The target is a BrnT family toxin from Alphaproteobacteria. Its binding site spans exposed strands and nearby loops, mixing hydrophobic side chains, acidic groups and backbone open to hydrogen bonding.

Target sequence: MDDRWTWDPIKAERNLAKHRVSFELAALVFQDPMQLTFDDPERSEMRFRTLGSVGGAVLVVAHTCPTETEPGRIISARRATPRERRMYHEKP

The starting design is a 65-residue minibinder that meets the site with two helices: DLARLKRRTERAKRRKDRLLREMPGHRRRQARGTAAPGERFDYDEKYRAQRDFRRLYRLLMAALA

This is the structural model for those sequences.
């Protein structure tokens, strides 16, 4: 399950420079039992956003969904805004 | 008791995991126009399942501390 994530290395480098979050770190979000996943209907791609805690920081990871034959892809990752942190910490 | 809380948490996890597993396929079929007649996905139930599991998981971790 956890090993089903892949990504474009060029996007990972750009994301690290822009947001200071590595995709290796982002992948750990999916090990958080408290993760919270939303679909992203404003995109033409089948994209989702997942909030999760890694090392005490709440991250927001944009990703596709793994299938039987393909891993999920991490598209971007950043630290959560204060509103997103409140959403993660509130009773859903 | 603790055993009951563990069982409730496990059931909630299975429900949450099932709905999160089903959602991407439904989204894909709707986008392609290949969904079965009358096929629906209850996004409110998915949200509630995540909420319910998170609540029980939090209680279980507190009980194990």
């Amino acid at each position: 399950m956890d090993d089903r994530w892949t990504w474009d290395p060029i996007k990972a480098e750009r994301n690290l420079a822009k947001h200071r979050v590595s995709f290796e770190l982002a992948a750990l979000v999916f090990q958080d039992p408290m993760q919270l996943t939303f679909d992203d209907p404003e995109r033409s791609e089948m994209r989702f956003r997942t909030l999760g805690s890694v090392g005490g920081a709440v991250l927001v990871v944009a990703h596709t969904c793994p299938t039987e034959t393909e891993p999920g892809r991490i598209i971007s990752a950043r630290r959560a805004t204060p509103r997103e942190r409140r959403m993660y910490h509130e009773k859903p | 008791d603790l055993a009951r809380l563990k069982r409730r948490t496990e059931r909630a996890k299975r429900r949450k995991d099932r709905l999160l597993r089903e959602m991407p396929g439904h989204r894909r079929r709707q986008a392609r126009g290949t969904a079965a007649p009358g096929e629906r996905f209850d996004y409110d139930e998915k949200y509630r399942a995540q909420r319910d599991f998170r609540r029980l998981y939090r209680l279980l971790m507190a009980a194990l501390a």

Nothing here has been measured: all structures and effects on binding are a model's predictions. Each mutant is made from, and compared with, the best design so far, called the incumbent.

The first mutant changes both arginine 27 and arginine 54 to phenylalanine. On the binder's first helix, Arg27 forms a salt bridge with target Asp39 and touches Met46. On the second, Arg54 hydrogen-bonds to the target backbone at Met34 and Tyr88. Predicted binding is far weaker, and the complex cannot be modelled reliably. Phenylalanine can make none of these polar bonds, a plausible cause, but neither substitution can be blamed alone.

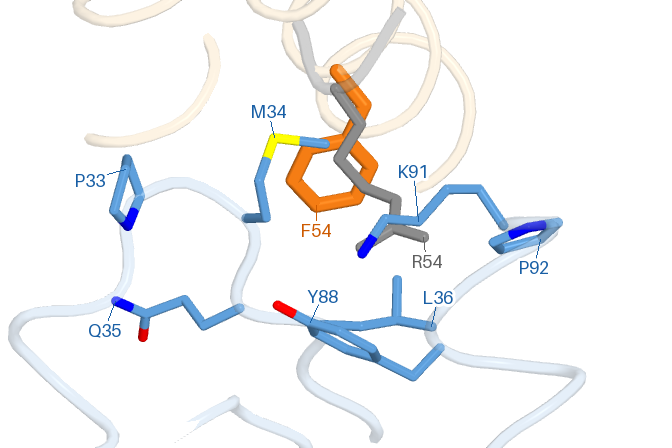
Arginine 54 to phenylalanine near target Met34 and Tyr88, with the old side chain gray, the new one orange and target residues blue. The close-ups each come from a single predicted structure, whose polar contacts are dashed; the text counts only contacts that most of the models share.

Next comes arginine 51 to glutamine, at a second-helix position with no consistent target contact. The substitution is predicted to be helpful and is kept. Gln51 only grazes target Leu36, Glu90 and Pro92, too lightly to explain the gain.

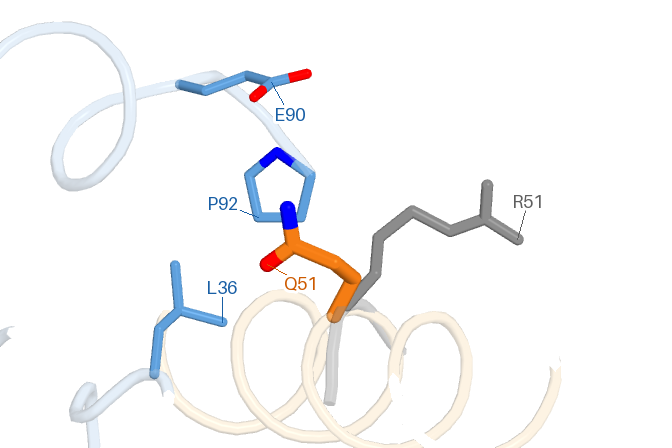
Arginine 51 to glutamine near target Leu36, Glu90 and Pro92.

Arginine 27 to alanine removes a side chain that pairs with target Asp39 and now also bonds to the backbone of Asp40. Predicted binding is about the same, so the incumbent stays. Ala27 brushes target Met46, and binder Arg28 settles against that methionine. The salt bridge appears dispensable, or the new packing offsets its loss.

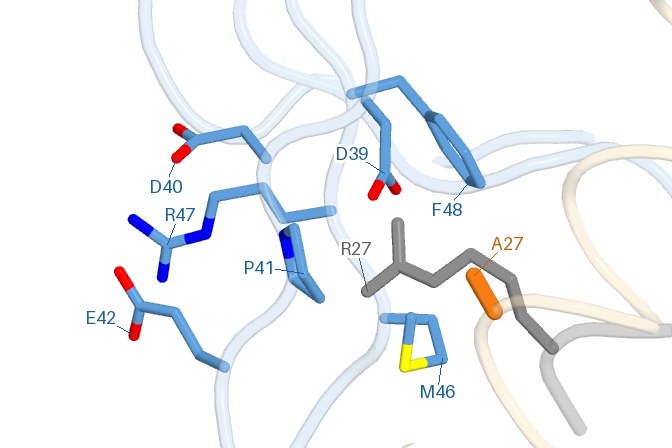
Arginine 27 to alanine near target Asp39, Asp40 and Met46.

Glutamine 51 to valine is combined with phenylalanine 53 to valine. Gln51 makes only glancing contacts, while Phe53 rests on target Pro33. The pair is predicted to be very harmful. Val51 packs against target Pro92, but Val53 scarcely reaches Pro33, and binder Tyr43 and Tyr47 lose target Asp39 and Phe38, respectively. Valine may be too short at 53, and it suits helices poorly, though the substitutions are not tested separately.

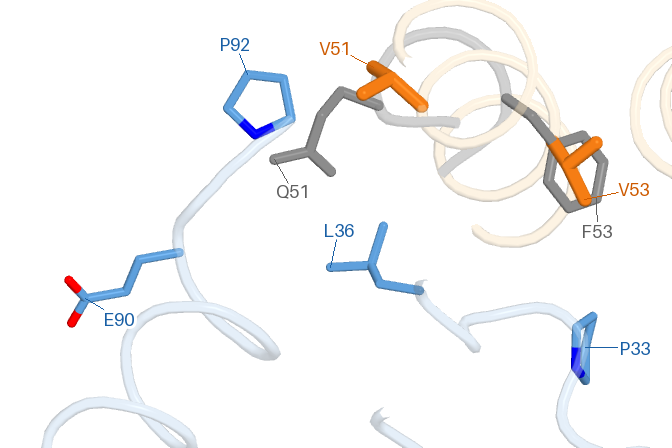
Glutamine 51 and phenylalanine 53 to valine near target Pro33 and Pro92.

Arginine 58 to valine alters a second-helix residue that skims target Met34, Glu90, Lys91 and Pro92. Predicted binding hardly moves, and Arg58 is retained. Val58 leans on Met34 while binder Arg27 loses its packing against target Asp39, changes that may cancel.

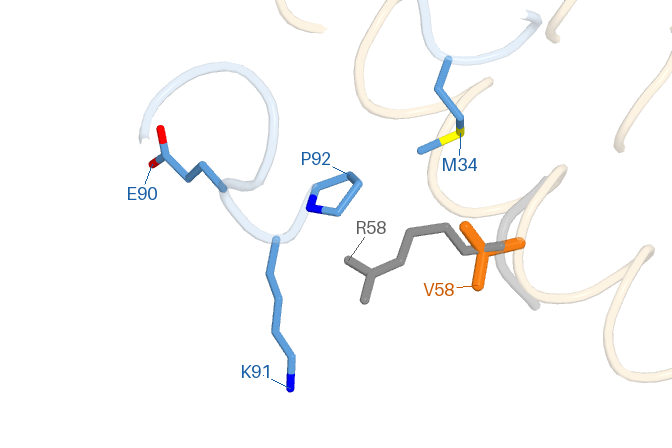
Arginine 58 to valine near target Met34 and Glu90.

On the first helix, leucine 20 to aspartate comes with arginine 27 to lysine. Leu20 lies against target Thr37, and Arg27 engages Asp39 and Asp40. This mutant has much weaker predicted binding. Lys27 keeps the salt bridge, but Asp20 makes no lasting contact, and binder Met23, Tyr43 and Lys46 lose contacts with target Asp39 or Thr37. A negative charge near an acidic strand is a plausible, though unisolated, cause.

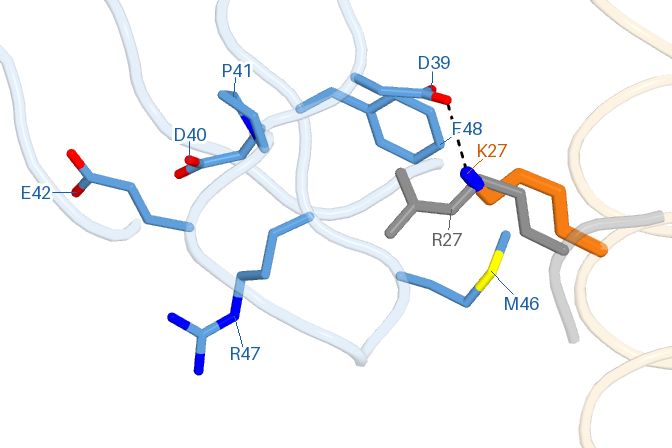
Arginine 27 to lysine near target Asp39, Met46 and Phe48.

Methionine 23 to tyrosine replaces a first-helix residue nestled against target Asp39 and Phe48. It is predicted to be harmful. Tyr23 keeps both partners and adds a hydrogen bond to Asp39, yet binder Leu20 and Lys46 lose their contacts with target Thr37, and Tyr43 no longer packs against Asp39. The rigid ring probably displaces its neighbors where flexible methionine fits among them.

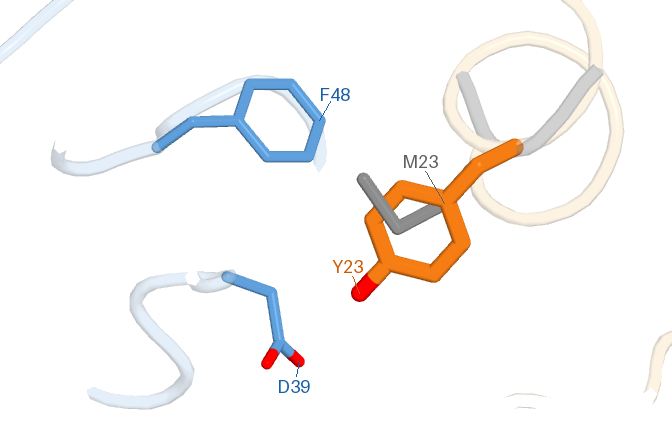
Methionine 23 to tyrosine near target Asp39 and Phe48.

The next mutant pairs tyrosine 43 to phenylalanine with arginine 54 to lysine, both on the second helix. Tyr43 touches target Asp39, and Arg54 bonds to the backbone of Met34 and Tyr88. Predicted binding weakens. Phe43 preserves the packing, whereas Lys54 keeps the bond to Tyr88 but loses that to Met34. Lysine's amine may not span what arginine's broad guanidinium does, although the change at 43 could contribute.

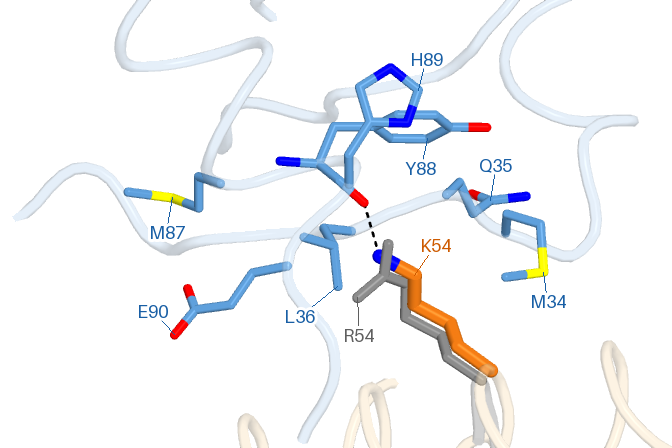
Arginine 54 to lysine near target Met34, Leu36 and Tyr88.

Proline 24 to tyrosine is tried with tyrosine 43 to histidine. Pro24, in the first helix, contacts target Phe48 and Cys65, and Tyr43 contacts Asp39. Predicted binding is stronger, and both substitutions enter the incumbent. Tyr24 keeps proline's partners and His43 adds a hydrogen bond to Asp39, although binder Met23 slips off that aspartate. A more regular helix, aromatic packing or the new bond could each be responsible.

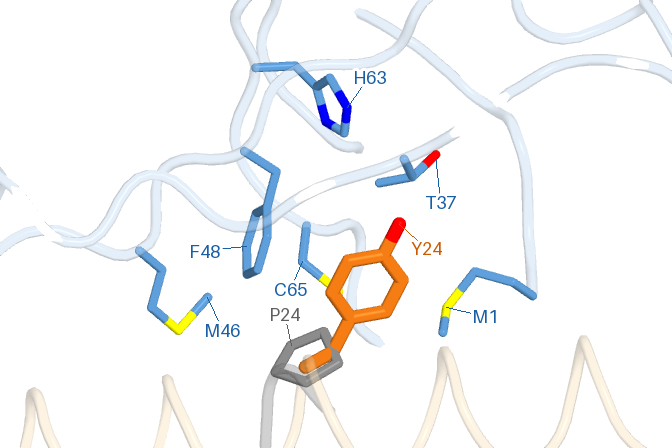
Proline 24 to tyrosine near target Phe48 and Cys65.

Lysine 46 to histidine changes a second-helix residue bonded to the backbone of target Thr37. The model predicts it to be helpful, and it is carried forward. His46 only brushes Thr37, but binder Met23 regains target Asp39 and Tyr24 reaches target Pro66. The benefit may be indirect, through better seating of the first helix.

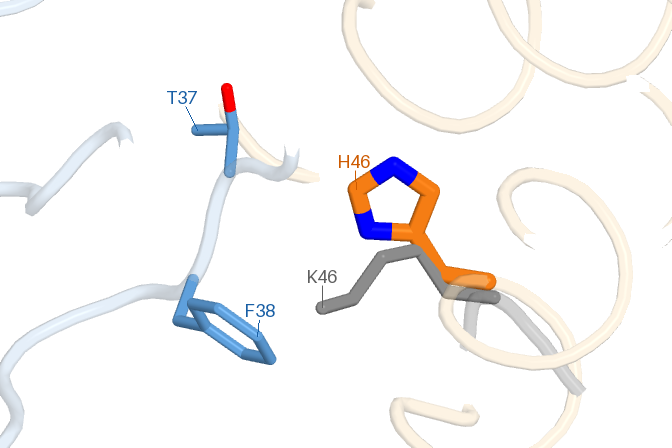
Lysine 46 to histidine near target Thr37 and Phe38.

One helical turn along is glutamine 50 to leucine. Gln50 lies against target Leu36 and hydrogen-bonds to the backbone of Thr37. The result is weaker predicted binding. Leu50 still meets Leu36 but has no polar group, so the lost bond is the likely reason.

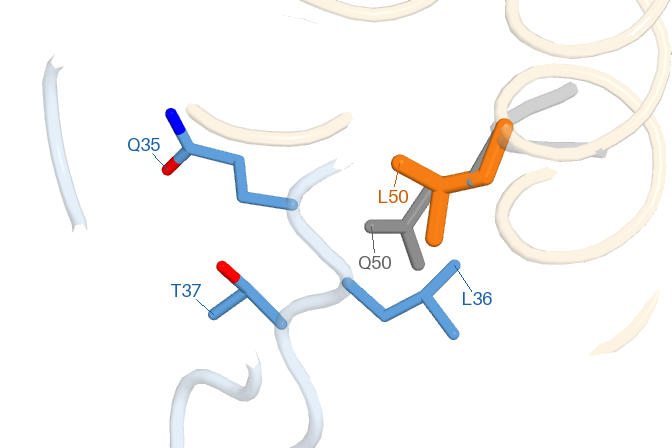
Glutamine 50 to leucine near target Leu36 and Thr37.

Leucine 20 to phenylalanine enlarges the side chain resting on target Thr37. This is predicted to be harmful. Phe20 extends to target Phe48 and Cys65, but binder Tyr24 shifts from target Pro66 to Met46, and Arg27 trades Phe48 for the backbone of target Arg47. The ring seems to compete for surface that its neighbors already use.

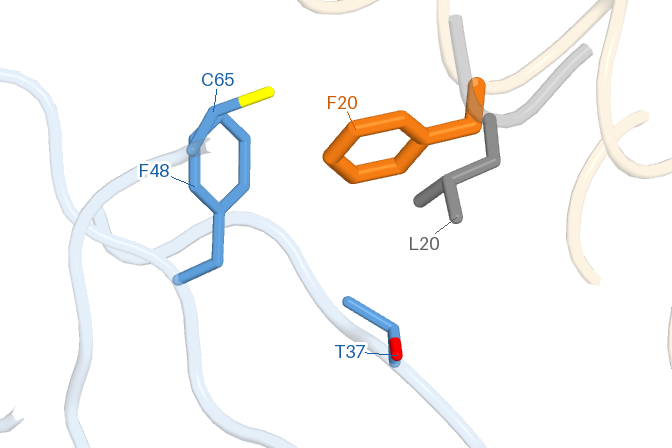
Leucine 20 to phenylalanine near target Thr37, Phe48 and Cys65.

Leucine 56 to tyrosine affects a second-helix position with no stable target contact. It is predicted to be harmless but brings no gain, so Leu56 remains. Tyr56 also stays clear of the target, which probably explains the result.

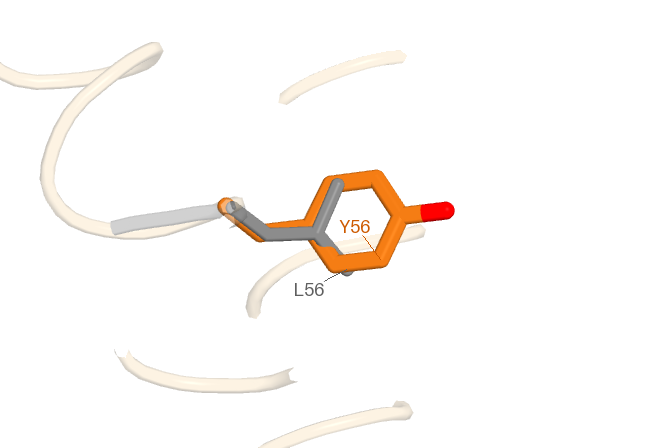
Leucine 56 to tyrosine, with no target residue near enough to show.

Histidine 43 to proline replaces a ring that touches and hydrogen-bonds to target Asp39. Predicted binding is essentially unchanged, and the incumbent stands. Pro43 has no persistent contact, suggesting that this bond matters little here. Its place early in the helix may make proline tolerable.

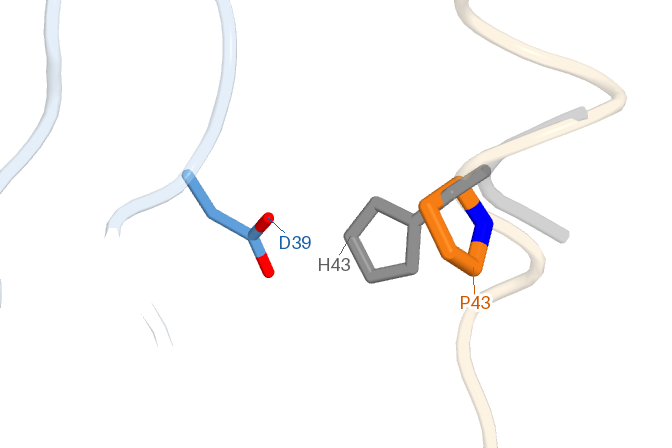
Histidine 43 to proline near target Asp39.

Glutamine 51 to arginine restores the starting residue where Gln51 now rests on target Pro92. Predicted binding holds level, and Gln51 stays. Arg51 grazes target Glu90, binder Arg54 gains a salt bridge to that glutamate, and binder Arg55 loses Pro92. Glutamine's earlier advantage seems to depend on the surrounding design.

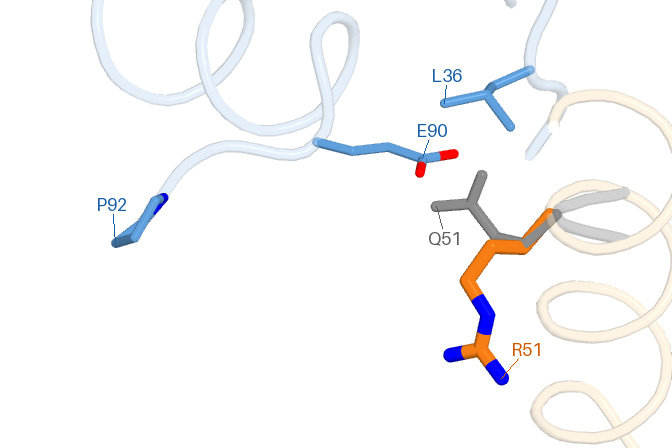
Glutamine 51 to arginine near target Glu90 and Pro92.

Arginine 28 to alanine accompanies threonine 34 to arginine. Arg28 leans on target Met46, while Thr34, in the binder's loop, has no regular partner. The pair is predicted to be neutral and is not adopted. Ala28 hardly reaches Met46 and Arg34 finds no lasting contact, so both positions look peripheral.

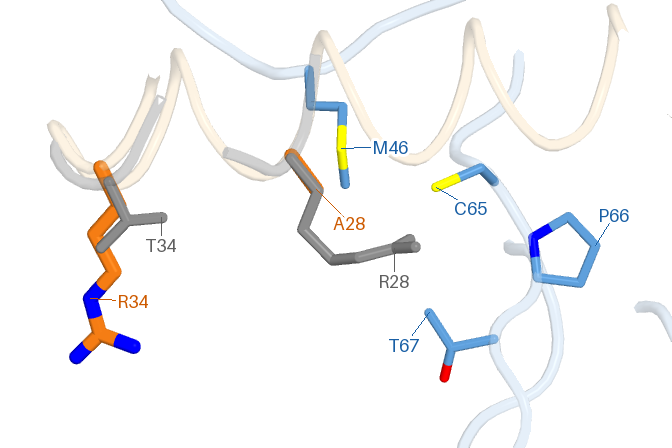
Arginine 28 to alanine and threonine 34 to arginine, with target Met46 and Pro66.

Histidine 43 to phenylalanine is joined by arginine 55 to leucine. His43 bonds to target Asp39, and Arg55 lies against Pro92. Predicted binding is similar, leaving the incumbent in place. Phe43 touches Asp39 without the bond, Leu55 only skims Pro92, and binder Ala31 picks up target Met46. The lost interactions are probably minor or compensated.

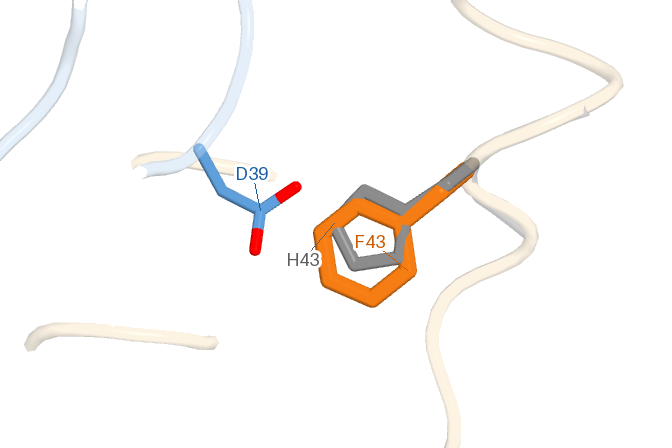
Histidine 43 to phenylalanine near target Asp39.

The best design overall carries proline 24 to tyrosine, tyrosine 43 to histidine, lysine 46 to histidine and arginine 51 to glutamine. Its predicted binding is far stronger than the starting design's, and its interface is modelled with confidence.

Final sequence: DLARLKRRTERAKRRKDRLLREMYGHRRRQARGTAAPGERFDHDEHYRAQQDFRRLYRLLMAALA

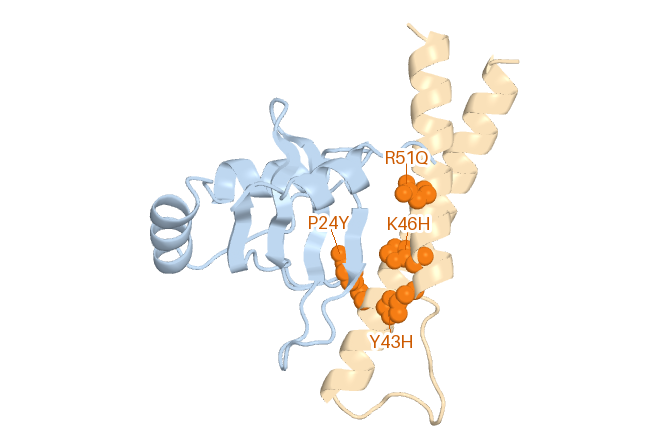
The final complex, with the target pale blue, the binder pale orange and the substituted side chains as orange spheres.

Against this target, the predictions favor polar side chains that reach exposed backbone, surrounded by well-fitted hydrophobic packing. On the binder's second helix, that means glutamine at 50 for target Thr37 and probably arginine at 54 for Met34 and Tyr88. Aromatic rings at 53 and 57 cover target Pro33 and Met34, although 53 is varied only in a pair and 57 not at all. On the first helix, they favor leucine at 20, flexible methionine at 23 and, on evidence from a pair, tyrosine at 24 against target Phe48, Cys65 and Pro66. Histidine is preferred to lysine at 46 despite giving up a backbone bond.

Binder positions 27, 28, 34, 43, 51, 55, 56 and 58 each tolerate some change. The predictions argue against bulky rings at 20 or 23 and leucine at 50. From paired substitutions, they also caution against negative charge at 20, a short branched residue at 53 and replacing Arg54. An added contact is expected to be worth little if it unseats the contacts around it.